The target is the cyanophage baseplate Pam3 plug gp18 domain-containing protein.

Target sequence: MDYEIPLNFGNQKFNIKLGTTQYKLQLIYRAEQWYLDIFDNAENPLIAGLPMLVGDNLLVQHQHIIKGALYVLNTNEDESQTFSDLSTRIKLFWSDT

Starting minibinder, the first reference: GVRIASVRLTRTPEGKMRIMVVLEDDDGVPVLPTYQTEVPDPDDVEIKILATRELIAIVREELQ

Every structure here is modelled, and every effect on binding is a computational judgement of that modelled interface, with nothing measured.

Q: Step 1. Does the V29N variant bind the target less well than the reference?

A: Yes, it is predicted to bind far less well. Val29, on the binder's third strand, rests against the target's Ile16 and Gln22. With asparagine there, the binder cannot be placed reliably on the target. A polar amide is probably a poor substitute for valine's methyl groups beside an isoleucine. The starting design remains the reference.

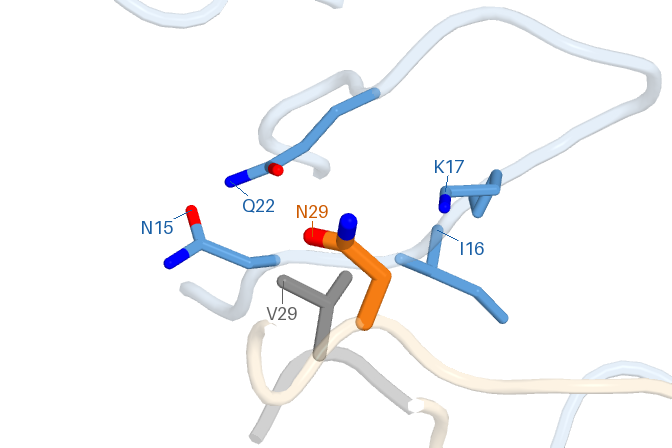
V29N overlaid on the reference pose, with the old side chain in gray, the new one in orange, and target residues Asn15, Ile16, Lys17 and Gln22 in blue. Throughout, dashed lines are the polar contacts of just the one model drawn; the description keeps to bonds found in a majority of the models.

Q: Step 2. Does D25A weaken the interaction between the binder and the target?

A: Yes, it greatly weakens the predicted interaction. Asp25, on the binder's second strand, forms a salt bridge with the target's Lys17. Alanine has no charge to offer the lysine, and the variant has no dependable binding pose. This suggests that the charge pair helps hold the binder in place, and Asp25 stays.

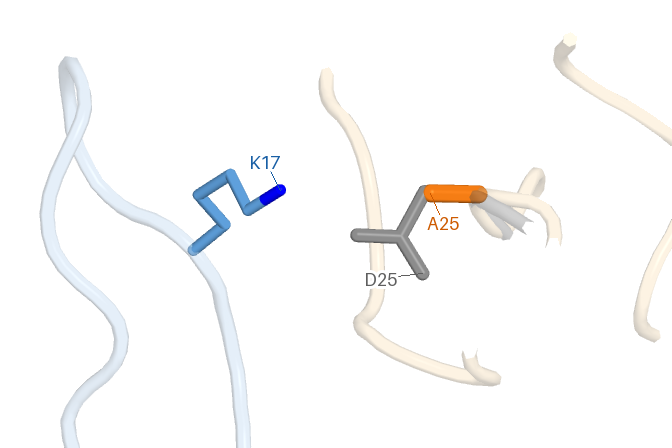
D25A overlaid on the reference pose, with target Lys17.

Q: Step 3. Briefly: V22M and binding?

A: It impairs predicted binding. Val22, also on the binder's second strand, lies against the ring of the target's Pro6. The methionine variant's placement is uncertain, perhaps because a longer, flexible side chain fits awkwardly where a compact one already reaches. The change is dropped.

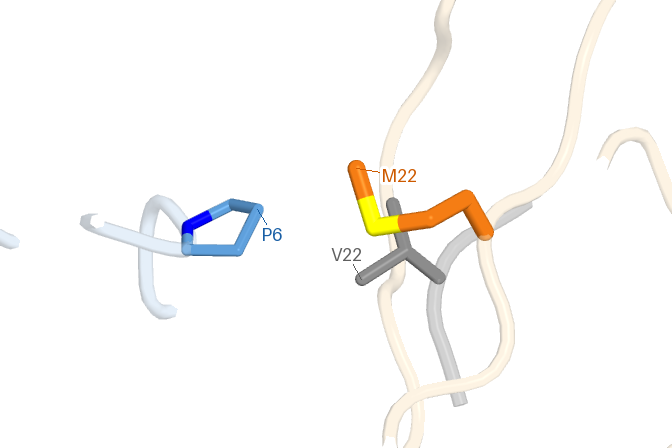
V22M, shown with target Pro6.

Q: Step 4. What is the expected affinity change for the V31E variant?

A: A large decrease is expected. Val31, on the binder's third strand, leans on the target's Lys17. Glutamate could in principle pair with that lysine, yet no convincing complex emerges. The lysine already has the binder's Asp25 as a partner, so another acid may add little while removing a nonpolar contact and a good strand-forming residue. Val31 stays.

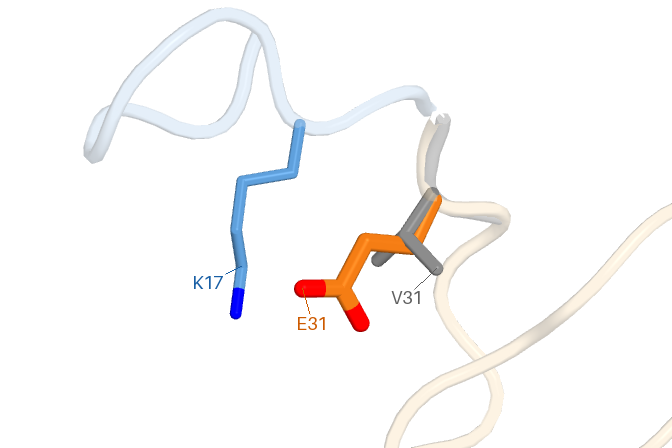
V31E, shown with target Lys17.

Q: Step 5. Does V29W sacrifice binding strength?

A: Yes, predicted strength falls. Tryptophan keeps binder position 29 largely nonpolar, but valine's fit against the target's Ile16 and Gln22 gives way to an unsettled pose. The indole ring is probably too bulky, which would mean that hydrophobicity alone is not enough here. The reference is unchanged.

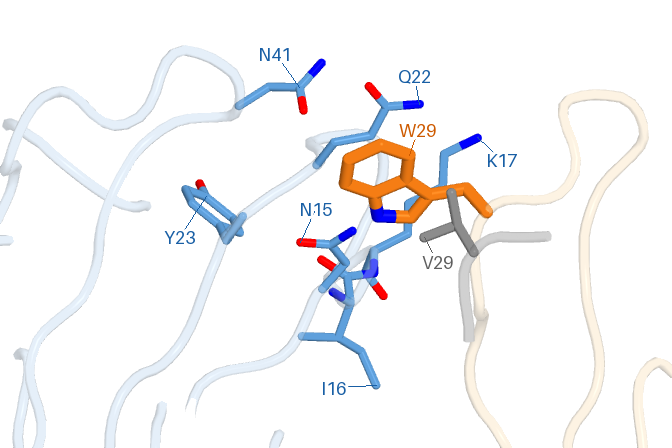
V29W among target residues Asn15, Ile16, Lys17, Gln22, Tyr23 and Asn41.

Q: Step 6. Does the V29F variant bind the target less well than the reference?

A: Yes, far less well in the prediction. Another aromatic ring replaces the valine beside the target's Ile16 and Gln22, and again the complex is poorly defined. The contacts do not explain why phenylalanine fares worse than the larger tryptophan. Together with asparagine, both point to a need for a small, branched, nonpolar side chain, and Val29 is retained.

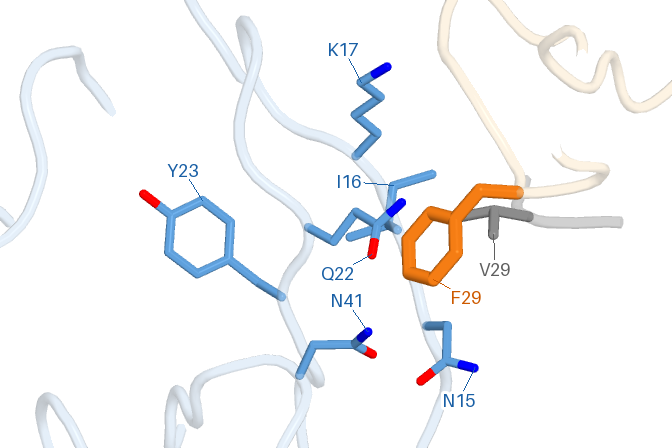
V29F among target residues Asn15, Ile16, Lys17, Gln22, Tyr23 and Asn41.

Q: Step 7. Does P33I weaken the interaction between the binder and the target?

A: Yes, the modelled interaction is much weaker. Pro33 sits in a binder loop and meets the target's Tyr3, whereas the isoleucine variant finds no clear seat. Proline both restrains the backbone and sits well against aromatic rings, so losing either property could be responsible. The change is set aside.

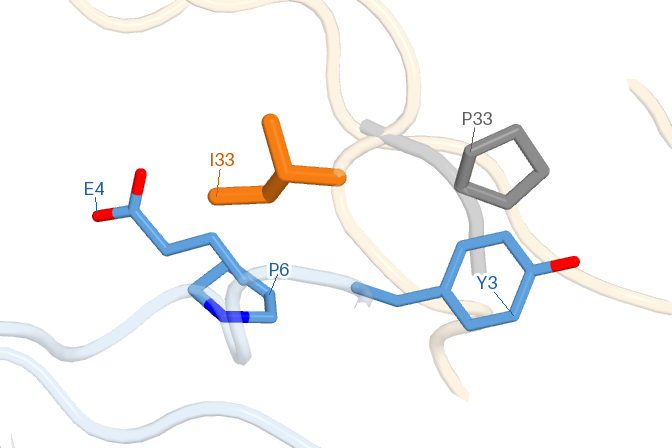
P33I superimposed on the reference pose, with target Tyr3, Glu4 and Pro6.

Q: Step 8. Briefly: M20I and binding?

A: It severely impairs computed binding. Met20, on the binder's second strand, joins Val22 in covering the target's Pro6. With isoleucine, the arrangement of the two proteins becomes doubtful. Isoleucine is shorter and branches next to the backbone, so it may lack the reach and flexibility to meet the proline. Met20 stays.

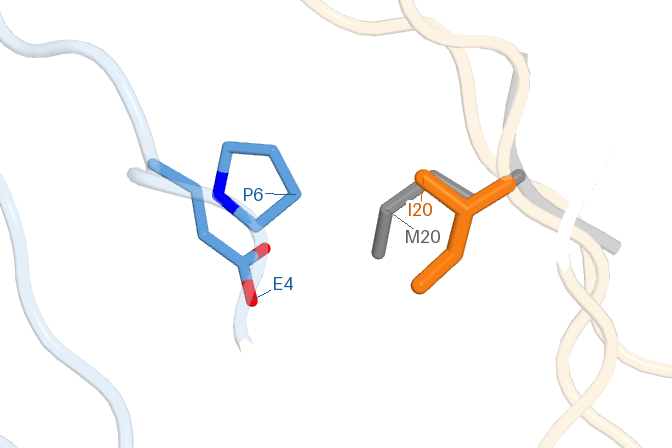
M20I, shown with target Glu4 and Pro6.

Q: Step 9. What is the expected affinity change for the V22Y variant?

A: A steep predicted decrease. Tyrosine puts a large, rigid ring where the binder's valine touches the target's Pro6, and no trustworthy pose results. As with methionine, crowding is a plausible cause, and a ring would have fewer ways to bend aside. The reference keeps Val22.

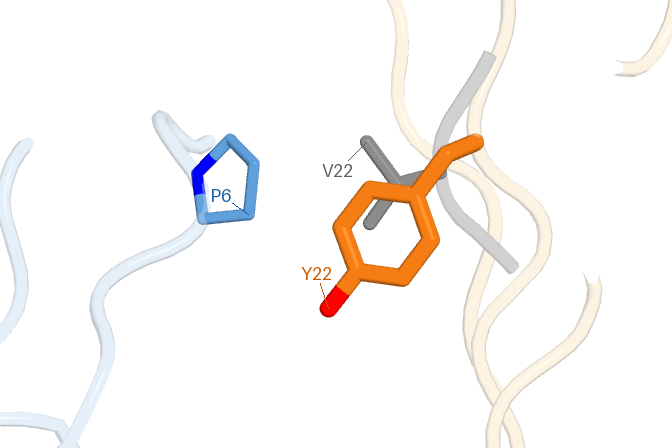
V22Y, shown with target Pro6.

Q: Step 10. Does R11P sacrifice binding strength?

A: No, predicted strength improves. Arg11, on the binder's first strand, only grazes the target's Thr88, and proline makes similarly faint contact with the target's Phe9 and Thr88. Such marginal contacts hardly explain the gain. Proline may instead steady the backbone leading into the binder loop whose Pro13 meets the target's Thr88 and Arg89. The R11P variant becomes the reference.

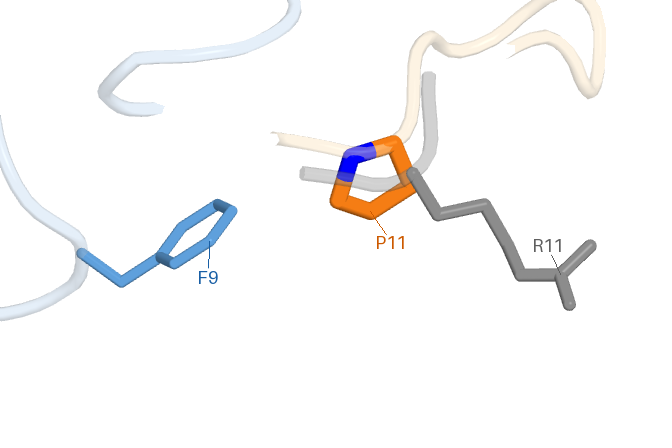
R11P, shown with target Phe9.

Q: Step 11. Does the P33M variant bind the target less well than the reference?

A: Yes, its predicted binding is far poorer. The binder gives up the proline that lies against the target's Tyr3, and its position can no longer be pinned down. Flexible methionine does not replace it successfully, just as branched isoleucine does not, which suggests that proline's ring and backbone constraint matter more than nonpolar bulk. Pro33 stays.

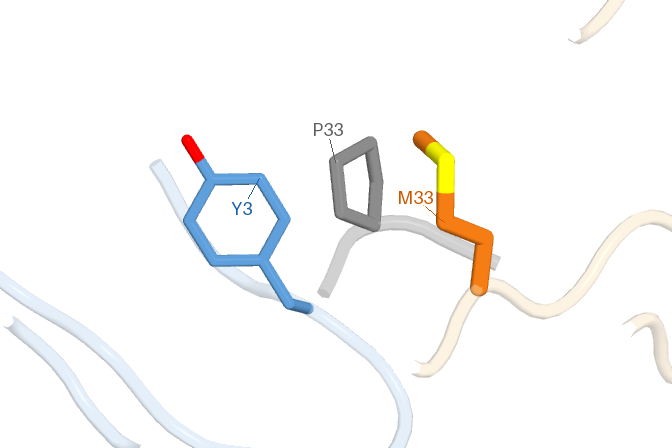
P33M overlaid on the reference pose, with target Tyr3.

Q: Step 12. Does L32F weaken the interaction between the binder and the target?

A: Yes, the computed interaction weakens sharply. Leu32 reaches from a binder loop into a hydrophobic patch formed by the target's Tyr3, Ile5, Ile16 and Trp94. Phenylalanine is also hydrophobic, but yields no credible docked arrangement. Its broad, flat ring probably fits this patch less well than leucine's forked tip. The change is dropped.

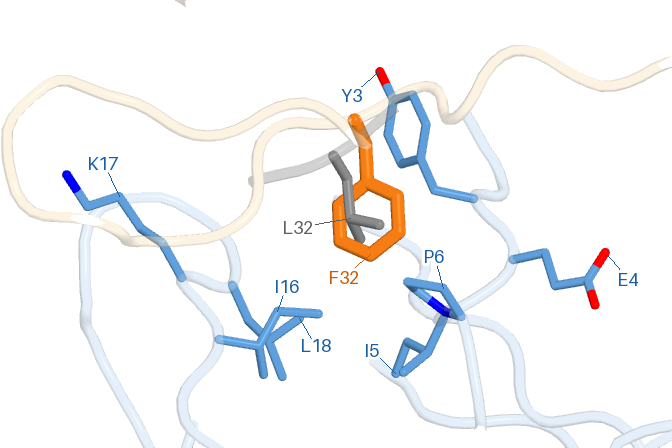
L32F superimposed on the reference pose, with target residues including Tyr3, Ile5, Ile16 and Leu18.

Q: Step 13. Briefly: V22F and binding?

A: It heavily impairs predicted binding. Replacing the binder's valine next to the target's Pro6 once more leaves the pose unresolved. Phenylalanine lacks tyrosine's hydroxyl and still fares badly, so size is the likelier problem, in keeping with the milder loss from methionine. Val22 is retained.

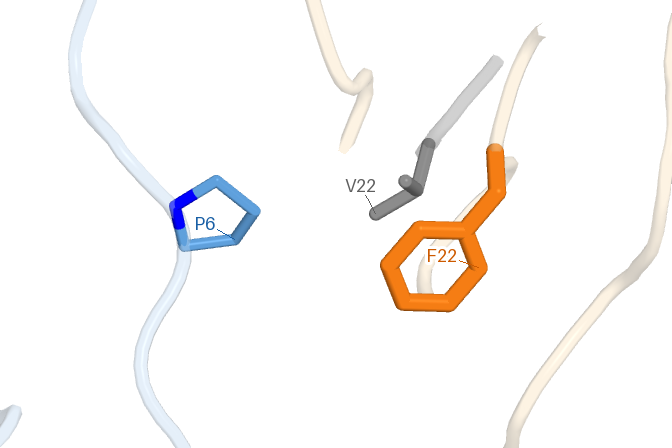
V22F, shown with target Pro6.

Q: Step 14. What is the expected affinity change for the Y35H variant?

A: None to speak of is predicted. Position 35 is on the binder's fourth strand, and neither tyrosine nor histidine makes lasting contact with the target. Elsewhere, the binder's Thr10 loses its contact with the target's Phe9, apparently at little cost. With no clear gain, the reference keeps Tyr35.

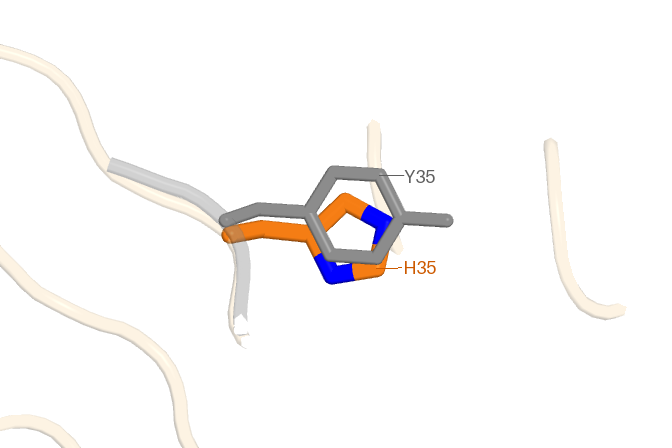
Y35H, with no target residue near enough to be drawn.

Q: Step 15. Does V29N sacrifice binding strength when the reference carries R11P?

A: Yes, a great deal of predicted strength is lost. As in step 1, asparagine replaces the valine that meets the target's Ile16 and Gln22, and the binder has no assured placement. The proline at binder position 11 does not seem to compensate for a polar group at this spot. Val29 stays.

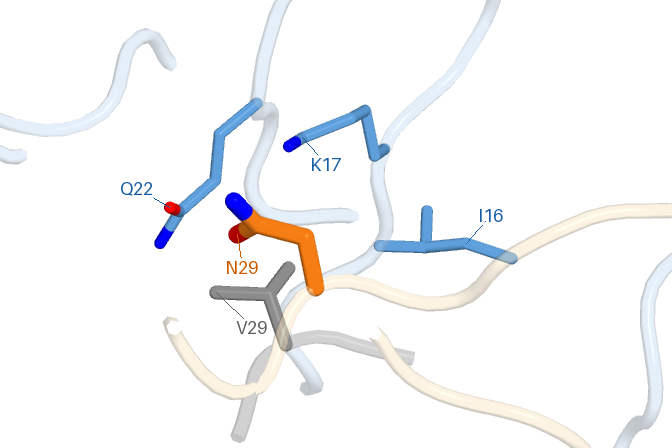
V29N overlaid on the reference pose, with target Ile16, Lys17 and Gln22.

Q: Step 16. Does the R18D variant bind the target less well than the reference?

A: Yes, it is expected to bind much less well. Arg18, on the binder's second strand, forms a salt bridge with the target's Glu4 and a hydrogen bond to the backbone of its Ser87, while lying near its positively charged Lys91. Aspartate might relieve that repulsion, but no reliable complex is obtained. It is probably too short to reach Ser87 and would repel Glu4. Arg18 is retained.

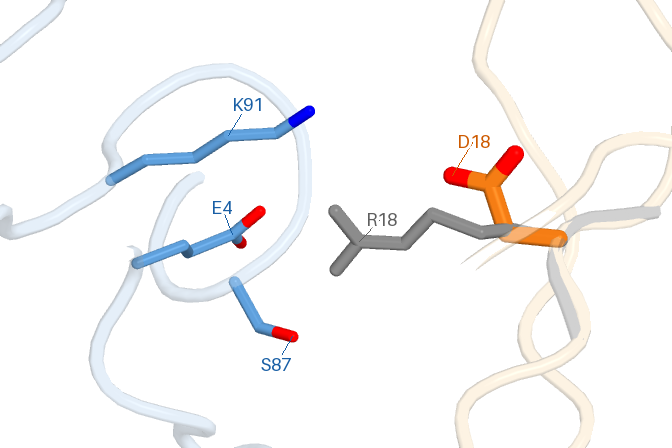
R18D superimposed on the reference pose, with target Glu4, Ser87 and Lys91.

Q: Step 17. Does I49D weaken the interaction between the binder and the target?

A: No, the predicted interaction tightens. Position 49 lies in the binder's helix, where neither isoleucine nor aspartate consistently touches the target. The contact between the binder's Thr10 and the target's Phe9 disappears, so the contacts do not account for the gain. An indirect effect on the helix or on overall charge is possible. I49D joins R11P in the reference.

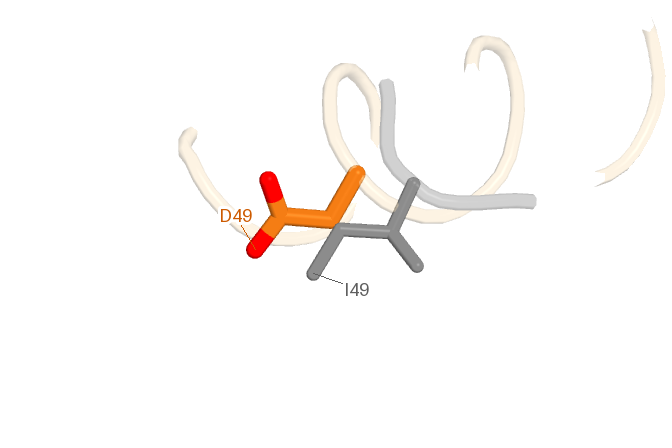
I49D, with no target residue near enough to be drawn.

Q: Step 18. Briefly: P30F and binding?

A: It greatly improves predicted binding. Pro30, on the binder's third strand, makes a backbone-to-backbone hydrogen bond with the target's Lys17. Phenylalanine keeps it, adds backbone bonding to the target's Asn15, and sets its ring against the target's Pro6, Phe14 and Ile16. Proline has no backbone NH to donate, so the change probably helps both by extending strand pairing and by covering nonpolar surface.

Nearby, the binder's Val29 gains contact with target Asn15, while its Val31 leaves target Lys17 and its Leu32 leaves target Ile5. The change is carried forward.

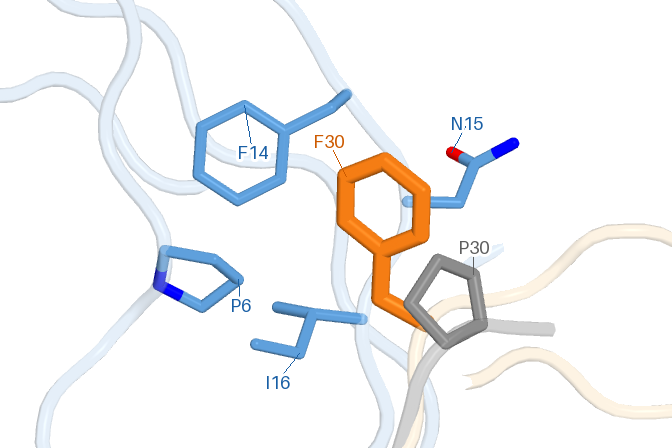
P30F, shown with target Pro6, Phe14, Asn15 and Ile16.

The best design overall is R11P+I49D+P30F, with a confidently modelled interface and far better predicted binding than the start.

Final sequence: GVRIASVRLTPTPEGKMRIMVVLEDDDGVFVLPTYQTEVPDPDDVEIKDLATRELIAIVREELQ

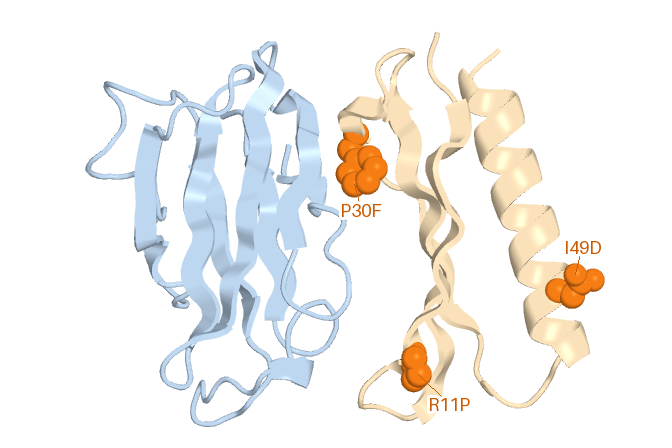
The whole final complex, with the target in pale blue, the binder in pale orange, and the side chains changed by R11P+I49D+P30F as orange spheres.

Against this target, the predictions favor a binder strand that pairs with the backbone of target Asn15 and Lys17. Binder position 30 does best with a free backbone NH and an aromatic ring over target Pro6, Phe14 and Ile16. Around it, they favor closely fitted nonpolar side chains: Val29 against target Ile16 and Gln22, Met20 and Val22 on target Pro6, Leu32 among target Tyr3, Ile16 and Trp94, and Pro33 on target Tyr3.

The favored charges are the binder's Asp25 opposite target Lys17 and its Arg18 opposite target Glu4. The final model also has hydrogen bonds from the binder's Arg8 to target Pro6 and Asn8, and from its Gln36 to target Glu4, though no step tests these. The binder's Pro11 and Asp49 are favored too, probably for indirect reasons.

On the binder, the predictions argue against extra bulk at 22, 29 or 32, an amide at 29, an acid at 31, isoleucine at 20, replacing Pro33, and breaking either salt bridge.